A lysine at the end of a glycine-rich loop is the landmark of this site on gluconokinase from Burkholderiales, the target of the nanobody studied here. All structures and changes in binding come from a computer model's assessment of predicted interfaces, not from measurement.

Target sequence: MAGAIHWIACRDDVAGFCNVTHKIVVMGVSGSGKSTLARELAVALEGVFIEGDEHHSAESRDKMCRGIALCDSDREPWLDRLAEQVDDMHRTAVLSCSALKRRYRERMRARVAGLRFVFLDITLAAAVARVSKRLDHEFPATLVANQFATLESPVGEDGVLHLSASLRSACGLREVMQWLGTPDGAGWKSDELESKRS

Starting nanobody: QVQLQESGGGLVQPGGSLRLSCAASGFQSDFHVDSWVRQAPGEGREWVSSIDVEWGNPWYADSVKGRFTIARDNVKNTLYLLMDSLKSDDTAVYYCAKVALSEDGDGKAYWGQGTQVTVSS

Co-folded model of the target and the binder:
């Protein structure tokens, strides 16, 4: 379904983005609050929440049940399944997925037109400091750091909203709603409406 | 809210095997590391094994490498510890724990009630 870029193009509603279909990934390291924000956003937009960790392929699930770690090639079918779930909706879909590498994000963008990302950012130093003080010394601190070593920042990519993971959920939700509701005003190409008539 | 329950412990002879399970209820998939920790009588807690929920990478304490296997079923939200070649030194209460960052970046750990493993001749 072609998404409305601004309210005039979406002539069916005066209430704005509640009648516009959005395809959104809330991304970040595990524990950044991405699933919480994604659920709240899906409710606010009257859309569907999708939990990415629940959609691994049968092959990948079998490997994990046997204690075999997944590699990048295992993740490609997973990303494809997530993109299919998001793309197949007639409603707003909000996906929770770490999406830590640029090539993962690009793979999903290639499948889902107009896909946007909300990046919940926490610095490695802040996360390590807080975990080190809160966890029993029996948990290796390096487990937290591995997620950050994998992260390729999406800041600067098209269609990305950068949020601090320290924001309260209600504040983060409001930021996303404002971002989705901001039309690409002055300078927004009139031919974008023409090019998006599909 | 989050509750973790271990099962599968028991009495076993040296060289034997056990399979521990940890079922989670109220679990939200923001947790990124699942762990097994054990405590022998009169001792402090000893980390046994961890697995990264998103990547499936396992880590093991040197004392259990090659004998224990950590595994996870993401659909059932169930963590496993497969213990082979058990020794008397493995006698302990085994706890599962889930570790995640909170929304404000603080780490949290949730613990189960524990299951007793006794290895005796």
């Amino acid at each position: 379904m072609a998404g409305a870029i601004h309210w005039i193009a979406c002539r069916d509603d005066v209430a704005g983005f509640c009648n516009v279909t959005h395809k959104i990934v809330v991304m970040g390291v595990s524990g950044s609050g991405k699933s919480t924000l994604a659920r709240e956003l899906a409710v606010a937009l009257e859309g569907v929440f999708i939990e990415g960790d629940e959609h691994h392929s049968a092959e990948s699930r079998d490997k994990m049940c046997r204690g075999i770690a997944l590699c990048d090639s295992d993740r490609e079918p997973w990303l494809d399944r997530l993109a299919e779930q998001v793309d197949d909706m007639h409603r707003t879909a909000v996906l929770s997925c770490s999406a830590l590498k640029r090539r993962y994000r690009e793979r999903m963008r290639a499948r889902v037109a107009g896909l946007r990302f909300v990046f919940l950012d926490i610095t490695l130093a802040a996360a390590v400091a807080r975990v080190s003080k809160r966890l029993d010394h029996e948990f290796p601190a390096t487990l937290v750091a591995n997620q950050f070593a994998t992260l390729e920042s999406p800041v600067g990519e098209d269609g990305v909203l950068h949020l601090s993971a320290s924001l309260r959920s209600a504040c983060g939700l409001r930021e996303v709603m404002q971002w989705l509701g901001t039309p690409d005003g002055a300078g927004w190409k009139s031919d974008e409406l023409e090019s998006k008539r599909s | 809210q989050v509750q973790l329950q271990e099962s599968g412990g028991g009495l076993v002879q040296p060289g034997g095997s056990l399979r521990l399970s940890c079922a989670a209820s109220g679990f939200q998939s923001d947790f990124h590391v699942d762990s097994w920790v054990r405590q022998a009588p009169g001792e402090g807690r000893e980390w046994v094994s961890s697995i990264d929920v998103e990547w499936g990478n396992p880590w093991y304490a040197d004392s259990v490498k090659g004998r224990f296997t950590i595994a996870r079923d993401n659909v059932k939200n169930t963590l496993y510890l497969l213990m082979d070649s058990l020794k008397s030194d493995d006698t302990a209460v085994y706890y599962c724990a889930k570790v995640a960052l909170s929304e404000d970046g603080d780490g949290k750990a949730y613990w189960g009630q524990g299951t007793q493993v006794t290895v005796s001749s």

Numbering runs sequentially along each chain, not by an antibody scheme. Substituted residues always belong to the binder, and their partners to the target. Each variant is compared with the working design, the best so far, and its substitutions are kept only where stated.

What does Glu54→Lys + Leu101→Ser do? In CDR2, Glu54 forms a salt bridge with target Lys34 and a hydrogen bond with Ser98, while Leu101 in CDR3 rests against target Gly31 and Val131. Predicted affinity decreases. No reliable pose emerges, but reversing a paired charge and removing a hydrophobic side chain could both be costly.

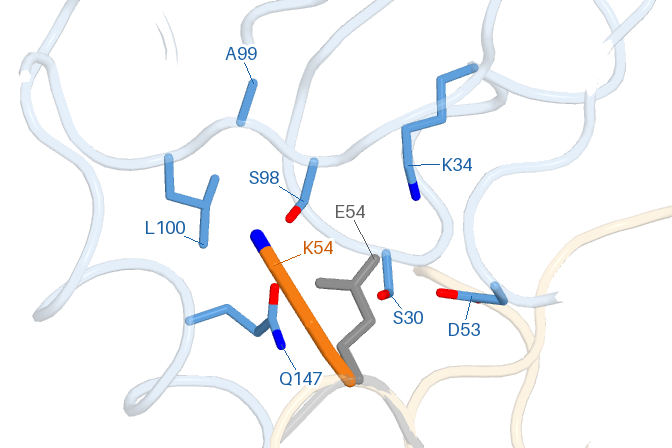
Glu54→Lys laid onto the earlier pose, with the old side chain gray, the new one orange and target residues, including Lys34 and Ser98, blue. Dashes in these pictures mark polar contacts in a single prediction; the text follows the consensus of the predictions, so the two can differ.

How does Trp55→His + Leu101→Thr fare? Trp55 in CDR2 lies against target Arg75 and bonds backbone to backbone with Leu70; Leu101 touches target Gly31 and Val131. The pair is expected to reduce affinity. Its placement is uncertain, though both replacements offer less nonpolar surface to bury.

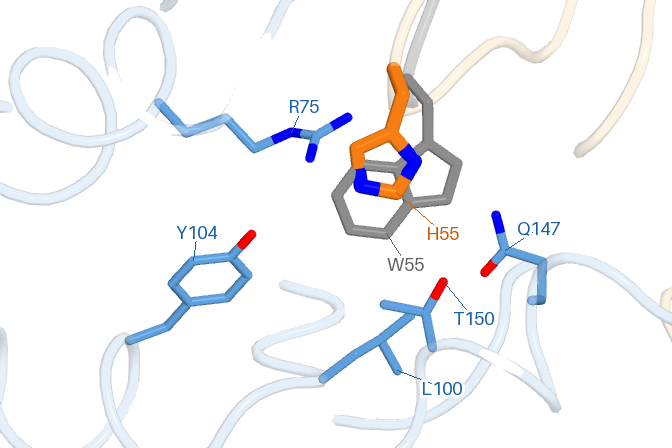
Trp55→His on the earlier pose, near target Arg75 and Tyr104.

What follows from Gly105→Glu + Gly107→Leu in CDR3? Gly105 has no stable partner, and Gly107 only grazes target Arg134. Predicted affinity increases greatly, and this becomes the working design. Neither new side chain adds a contact. Elsewhere, binder Asp30 gains a salt bridge to target Lys34, while some packing, including Val33 against target Leu143, disappears. The benefit may be indirect, through the loop's shape.

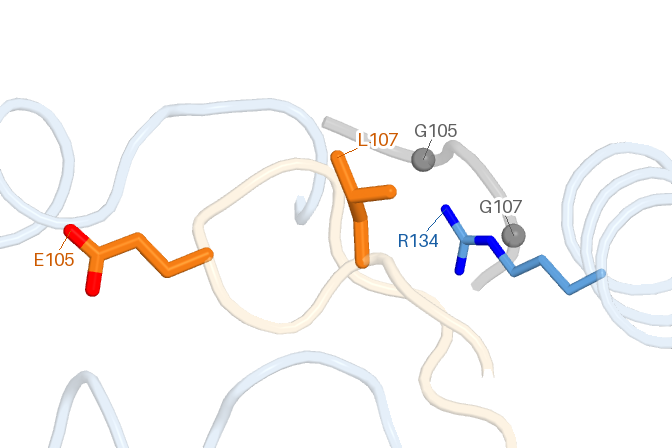
Gly105→Glu + Gly107→Leu with target Arg134, the old binder overlaid on the new pose.

What about Glu54→Ser + Asp104→Asn? Glu54 now pairs with target Arg75 and still bonds to Ser98, while Asp104 in CDR3 hydrogen-bonds to target Ser169. A large decrease in affinity is predicted. There is no dependable pose to inspect, but either lost carboxylate might matter.

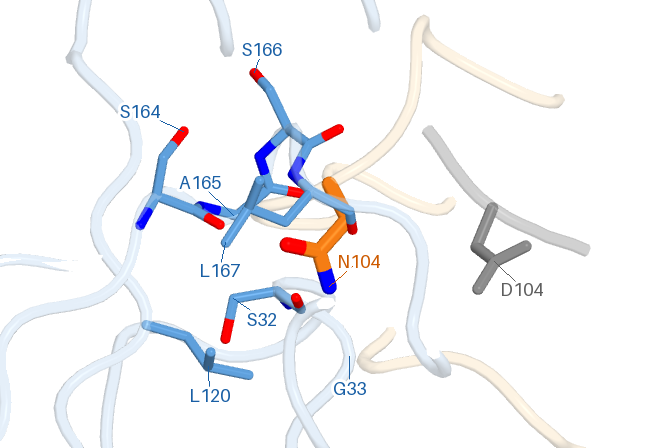
Asp104→Asn on the earlier pose, near target Ala165 and Ser166.

Where does Val33→Ala + Leu107→Gly lead? Val33 in CDR1 now lacks a steady partner, and Leu107 just brushes target Arg134. This variant is expected to enhance affinity and becomes the working design. Ala33 nestles against target Phe139 and Leu143, and the restored Gly107 bonds through its backbone to target Arg134. Binder His32, Trp47 and Asp52 also gain contacts, though some others are lost. Smaller side chains may let the surfaces settle closer.

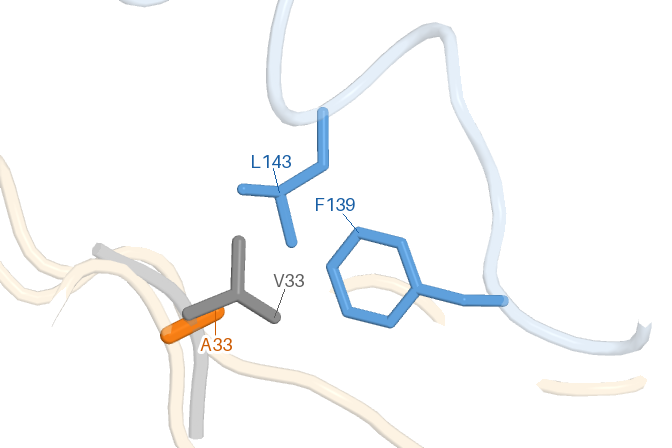
Val33→Ala beside target Phe139 and Leu143.

What happens with Trp55→Asn + Asp104→Trp? Trp55 now sits among target Cys71, Arg75, Lys101, Tyr104 and Thr150; Asp104 touches target Arg168 and bonds to Ser169. Predicted affinity decreases sharply. The binder shifts, Asn55 keeps only the backbone bond to target Leu70, and Trp104 trades hydrogen bonds for packing that includes target Leu37 and Leu120. The new ring apparently cannot make up for these losses.

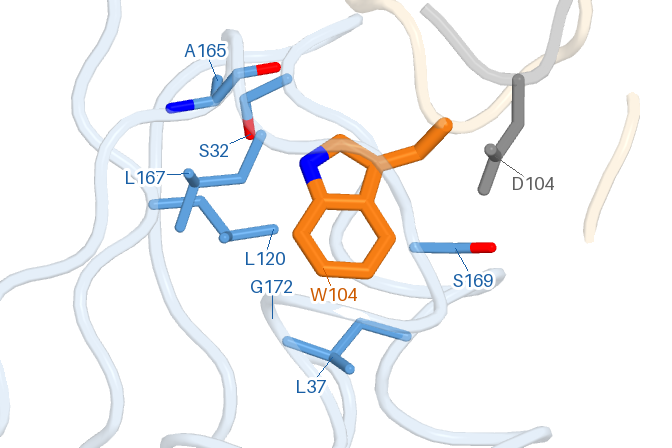
Asp104→Trp among target Leu37, Leu120 and Ser169.

How does the interface respond to Ala33→Ser + Ser50→Arg? Both Ala33 and CDR2's Ser50 touch target Phe139, and the alanine also reaches Leu143. The substitutions are expected to reduce affinity greatly. The binder cannot be placed with confidence; added polarity and a bulky charge probably suit this hydrophobic patch poorly.

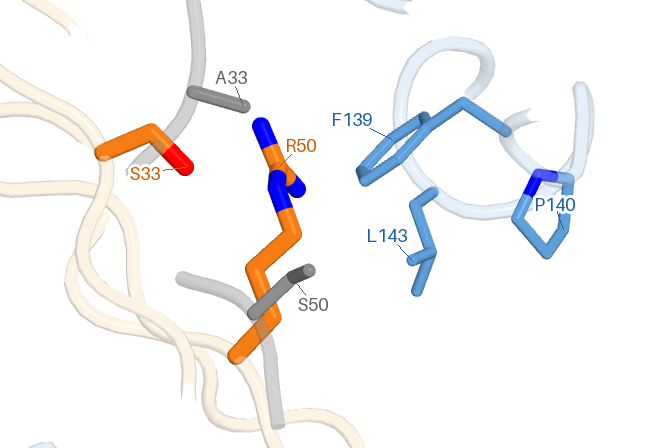
Ala33→Ser + Ser50→Arg near target Phe139, Pro140 and Leu143.

What comes of Asp30→Gly + Gly56→Ser? Asp30 in CDR1 hydrogen-bonds to the target backbone at Gly31 and Lys34 and pairs with that lysine's charge. Gly56 in CDR2 skims target Ala69. Modelled affinity decreases. Both new residues make only glancing contact, so losing the carboxylate's grip on the loop is a plausible cause.

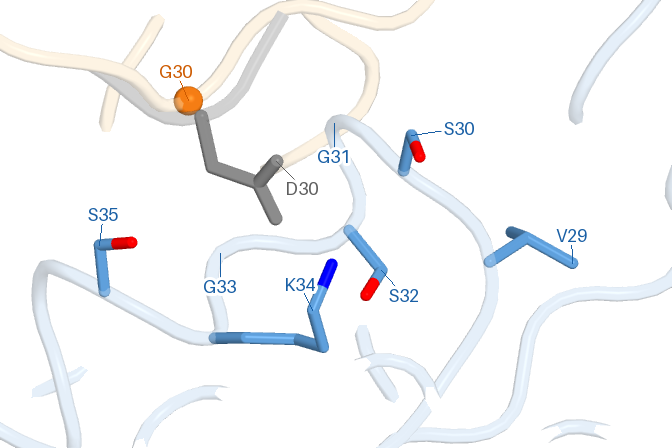
Asp30→Gly beside target residues Val29 through Ser35.

What is the effect of Ser35→Val + Lys108→Val? Binder Ser35 in CDR1 lightly touches target Leu135 and Phe139, as Lys108 in CDR3 does target Arg134. Predicted affinity decreases steeply. Val35 gains packing against target Phe139, but Ala33 loses it, and binder His32 and Asp52 lose contacts too. The branched side chain may disturb its neighbours' fit, although Val108 could contribute.

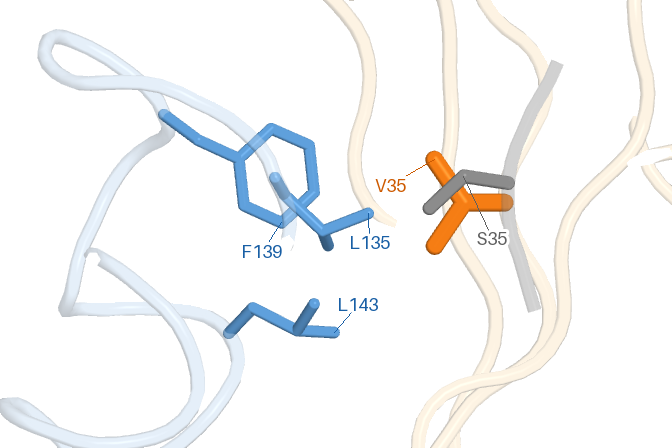
Ser35→Val near target Leu135, Phe139 and Leu143.

How does Ala100→Tyr + Asp104→His compare? In CDR3, the backbone of Ala100 bonds to target Arg134, and Asp104 bonds to both the side chain and backbone of target Ser169. The change is expected to reduce affinity. Tyr100 keeps its backbone bond, while His104 bonds only to target backbone, at Leu167 and Ser169. Binder Phe31 and His32 lose hydrogen bonds, suggesting a cost that spreads to CDR1.

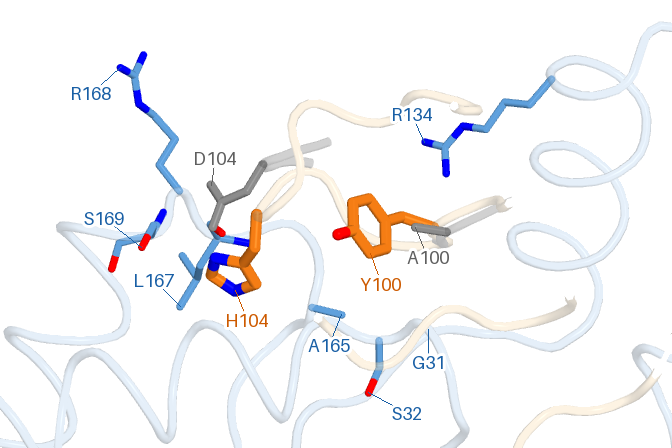
Ala100→Tyr + Asp104→His with target Arg134, Leu167 and Ser169.

What does His32→Lys + Gly107→Glu bring? His32 in CDR1 bonds to target Ser30 and Gln147 and leans on Val144; Gly107 has its backbone bond to target Arg134. Computed affinity decreases greatly. No trustworthy pose shows why, but a flexible, charged lysine may be a poor stand-in for the compact ring.

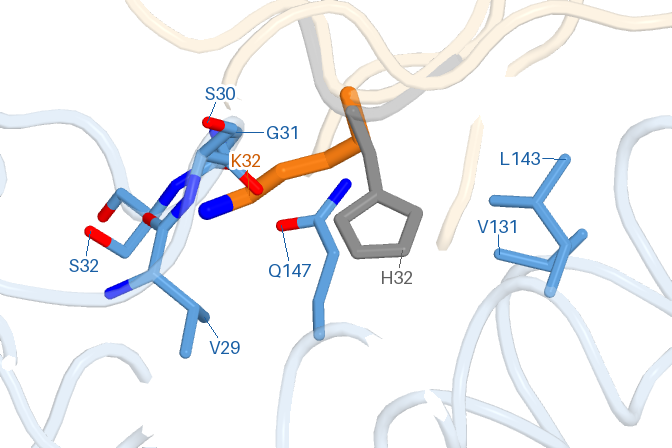
His32→Lys on the earlier pose, near target Ser30 and Gln147.

And Ser35→Arg + Val99→Ile? Binder Ser35 grazes target Leu135 and Phe139, while Val99 in CDR3 fits against target Val131, Arg134 and Leu135. Together they are expected to reduce affinity substantially. Crowding at this largely nonpolar surface is a reasonable guess, as the pose is unresolved.

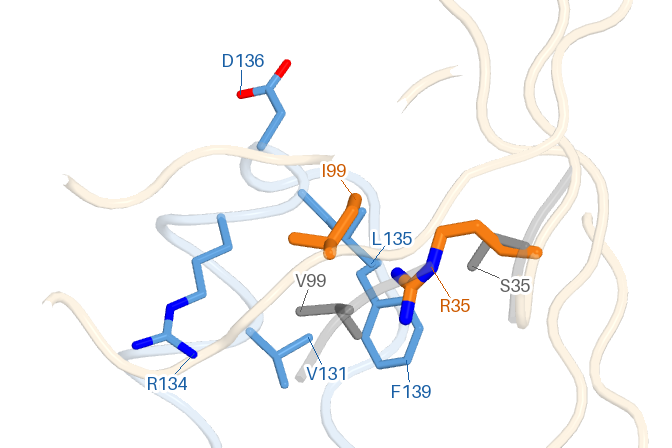
Ser35→Arg + Val99→Ile on the earlier pose, near target Val131, Leu135 and Phe139.

What results from Leu101→Gln + Gly107→Glu? Leu101 now lies against target Gly31, Ile122 and Ala127, and Gly107 bonds to target Arg134. Predicted affinity decreases by a wide margin. Glu107 adds a salt bridge to that arginine, but the pose moves, Gln101 turns to target Thr36, and binder Asp30 loses hydrogen bonds to the target backbone. The new charge pair seemingly cannot offset the disruption.

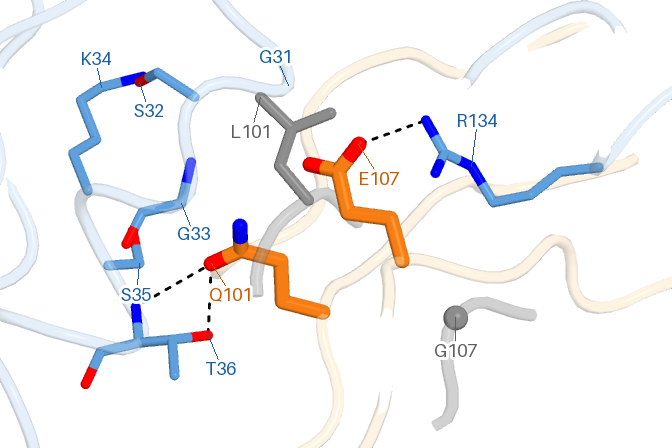
Leu101→Gln + Gly107→Glu with target Gly31, Thr36 and Arg134, the old binder overlaid on the new pose.

How does Phe27→Leu + Gly107→Tyr turn out? Phe27 in CDR1 brushes target Thr36 and Arg39, while Gly107 meets target Arg134 through its backbone. A decrease in affinity is predicted. Leu27 has no lasting contact; Tyr107 keeps the bond and adds packing with target Arg130, Val131 and Val144. Contacts lost by binder Phe31, His32 and Trp55 may outweigh that gain.

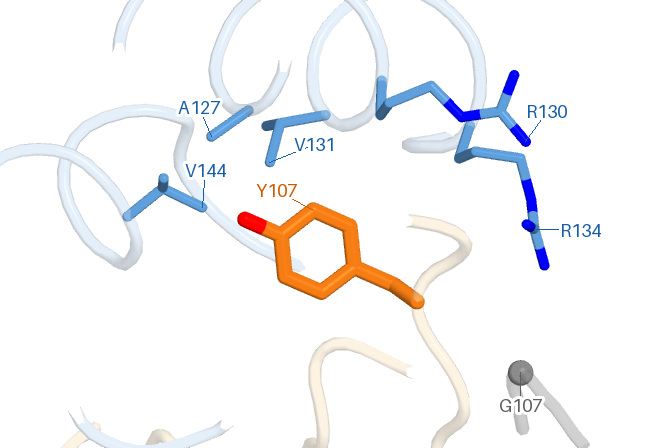
Gly107→Tyr near target Arg130, Val131 and Val144, the old binder overlaid on the new pose.

What does Ala33→Asp + Ser50→Asp change? Both original residues rest on target Phe139, with Ala33 also against target Leu143. This pair is expected to reduce affinity severely. No convincing pose is found, and burying negative charges against nonpolar side chains is the likely penalty.

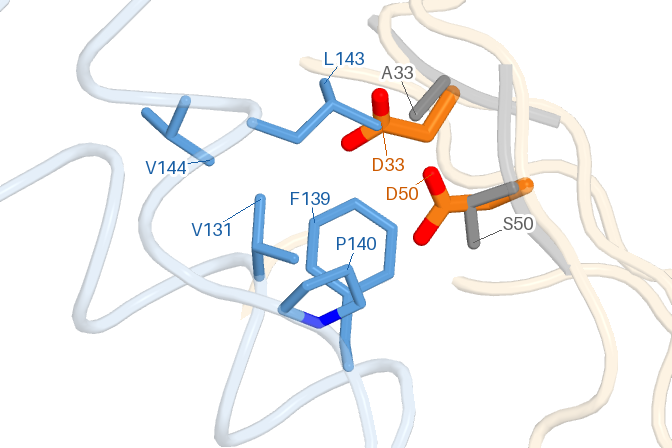
Ala33→Asp + Ser50→Asp on the earlier pose, near target Phe139 and Leu143.

The best design overall carries Val33→Ala + Gly105→Glu, with position 107 back to glycine. Its predicted affinity is far above that of the start, and its interface is modelled with moderate confidence. Neither substitution is tested alone, and contacts do not explain any contribution from Glu105.

Final sequence: QVQLQESGGGLVQPGGSLRLSCAASGFQSDFHADSWVRQAPGEGREWVSSIDVEWGNPWYADSVKGRFTIARDNVKNTLYLLMDSLKSDDTAVYYCAKVALSEDEDGKAYWGQGTQVTVSS

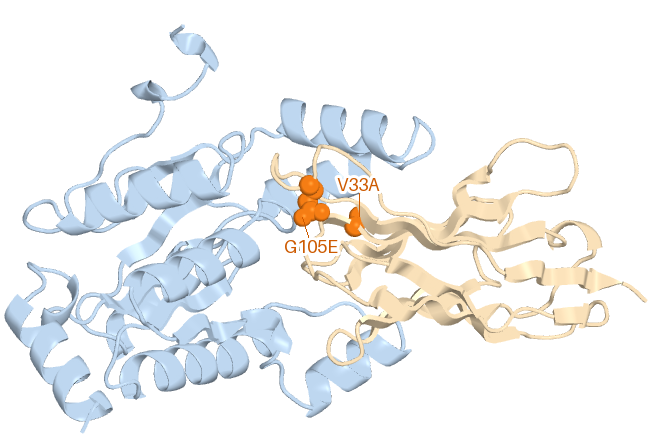
The final complex, with the target pale blue, the binder pale orange and the side chains of Val33→Ala + Gly105→Glu as orange spheres.

The predictions favor a binder with acidic side chains where the target offers partners: Asp30 at target Lys34 and its loop, Glu54 at target Arg75 and Ser98, and Asp104 at target Ser169. They also favor a broad aromatic Trp55 near target Arg75 and Tyr104, a compact His32 by target Gln147, and aliphatic Val99 and Leu101 against target Leu135 and Ile122 respectively. Facing target Phe139 and Leu143, binder positions 33, 35 and 50 do best when small and uncharged. Because the substitutions come in pairs, these preferences remain inferences. The modelled outcomes argue against putting bulk or charge on that hydrophobic patch, and against gaining a local contact at the expense of the CDR1 hydrogen bonds.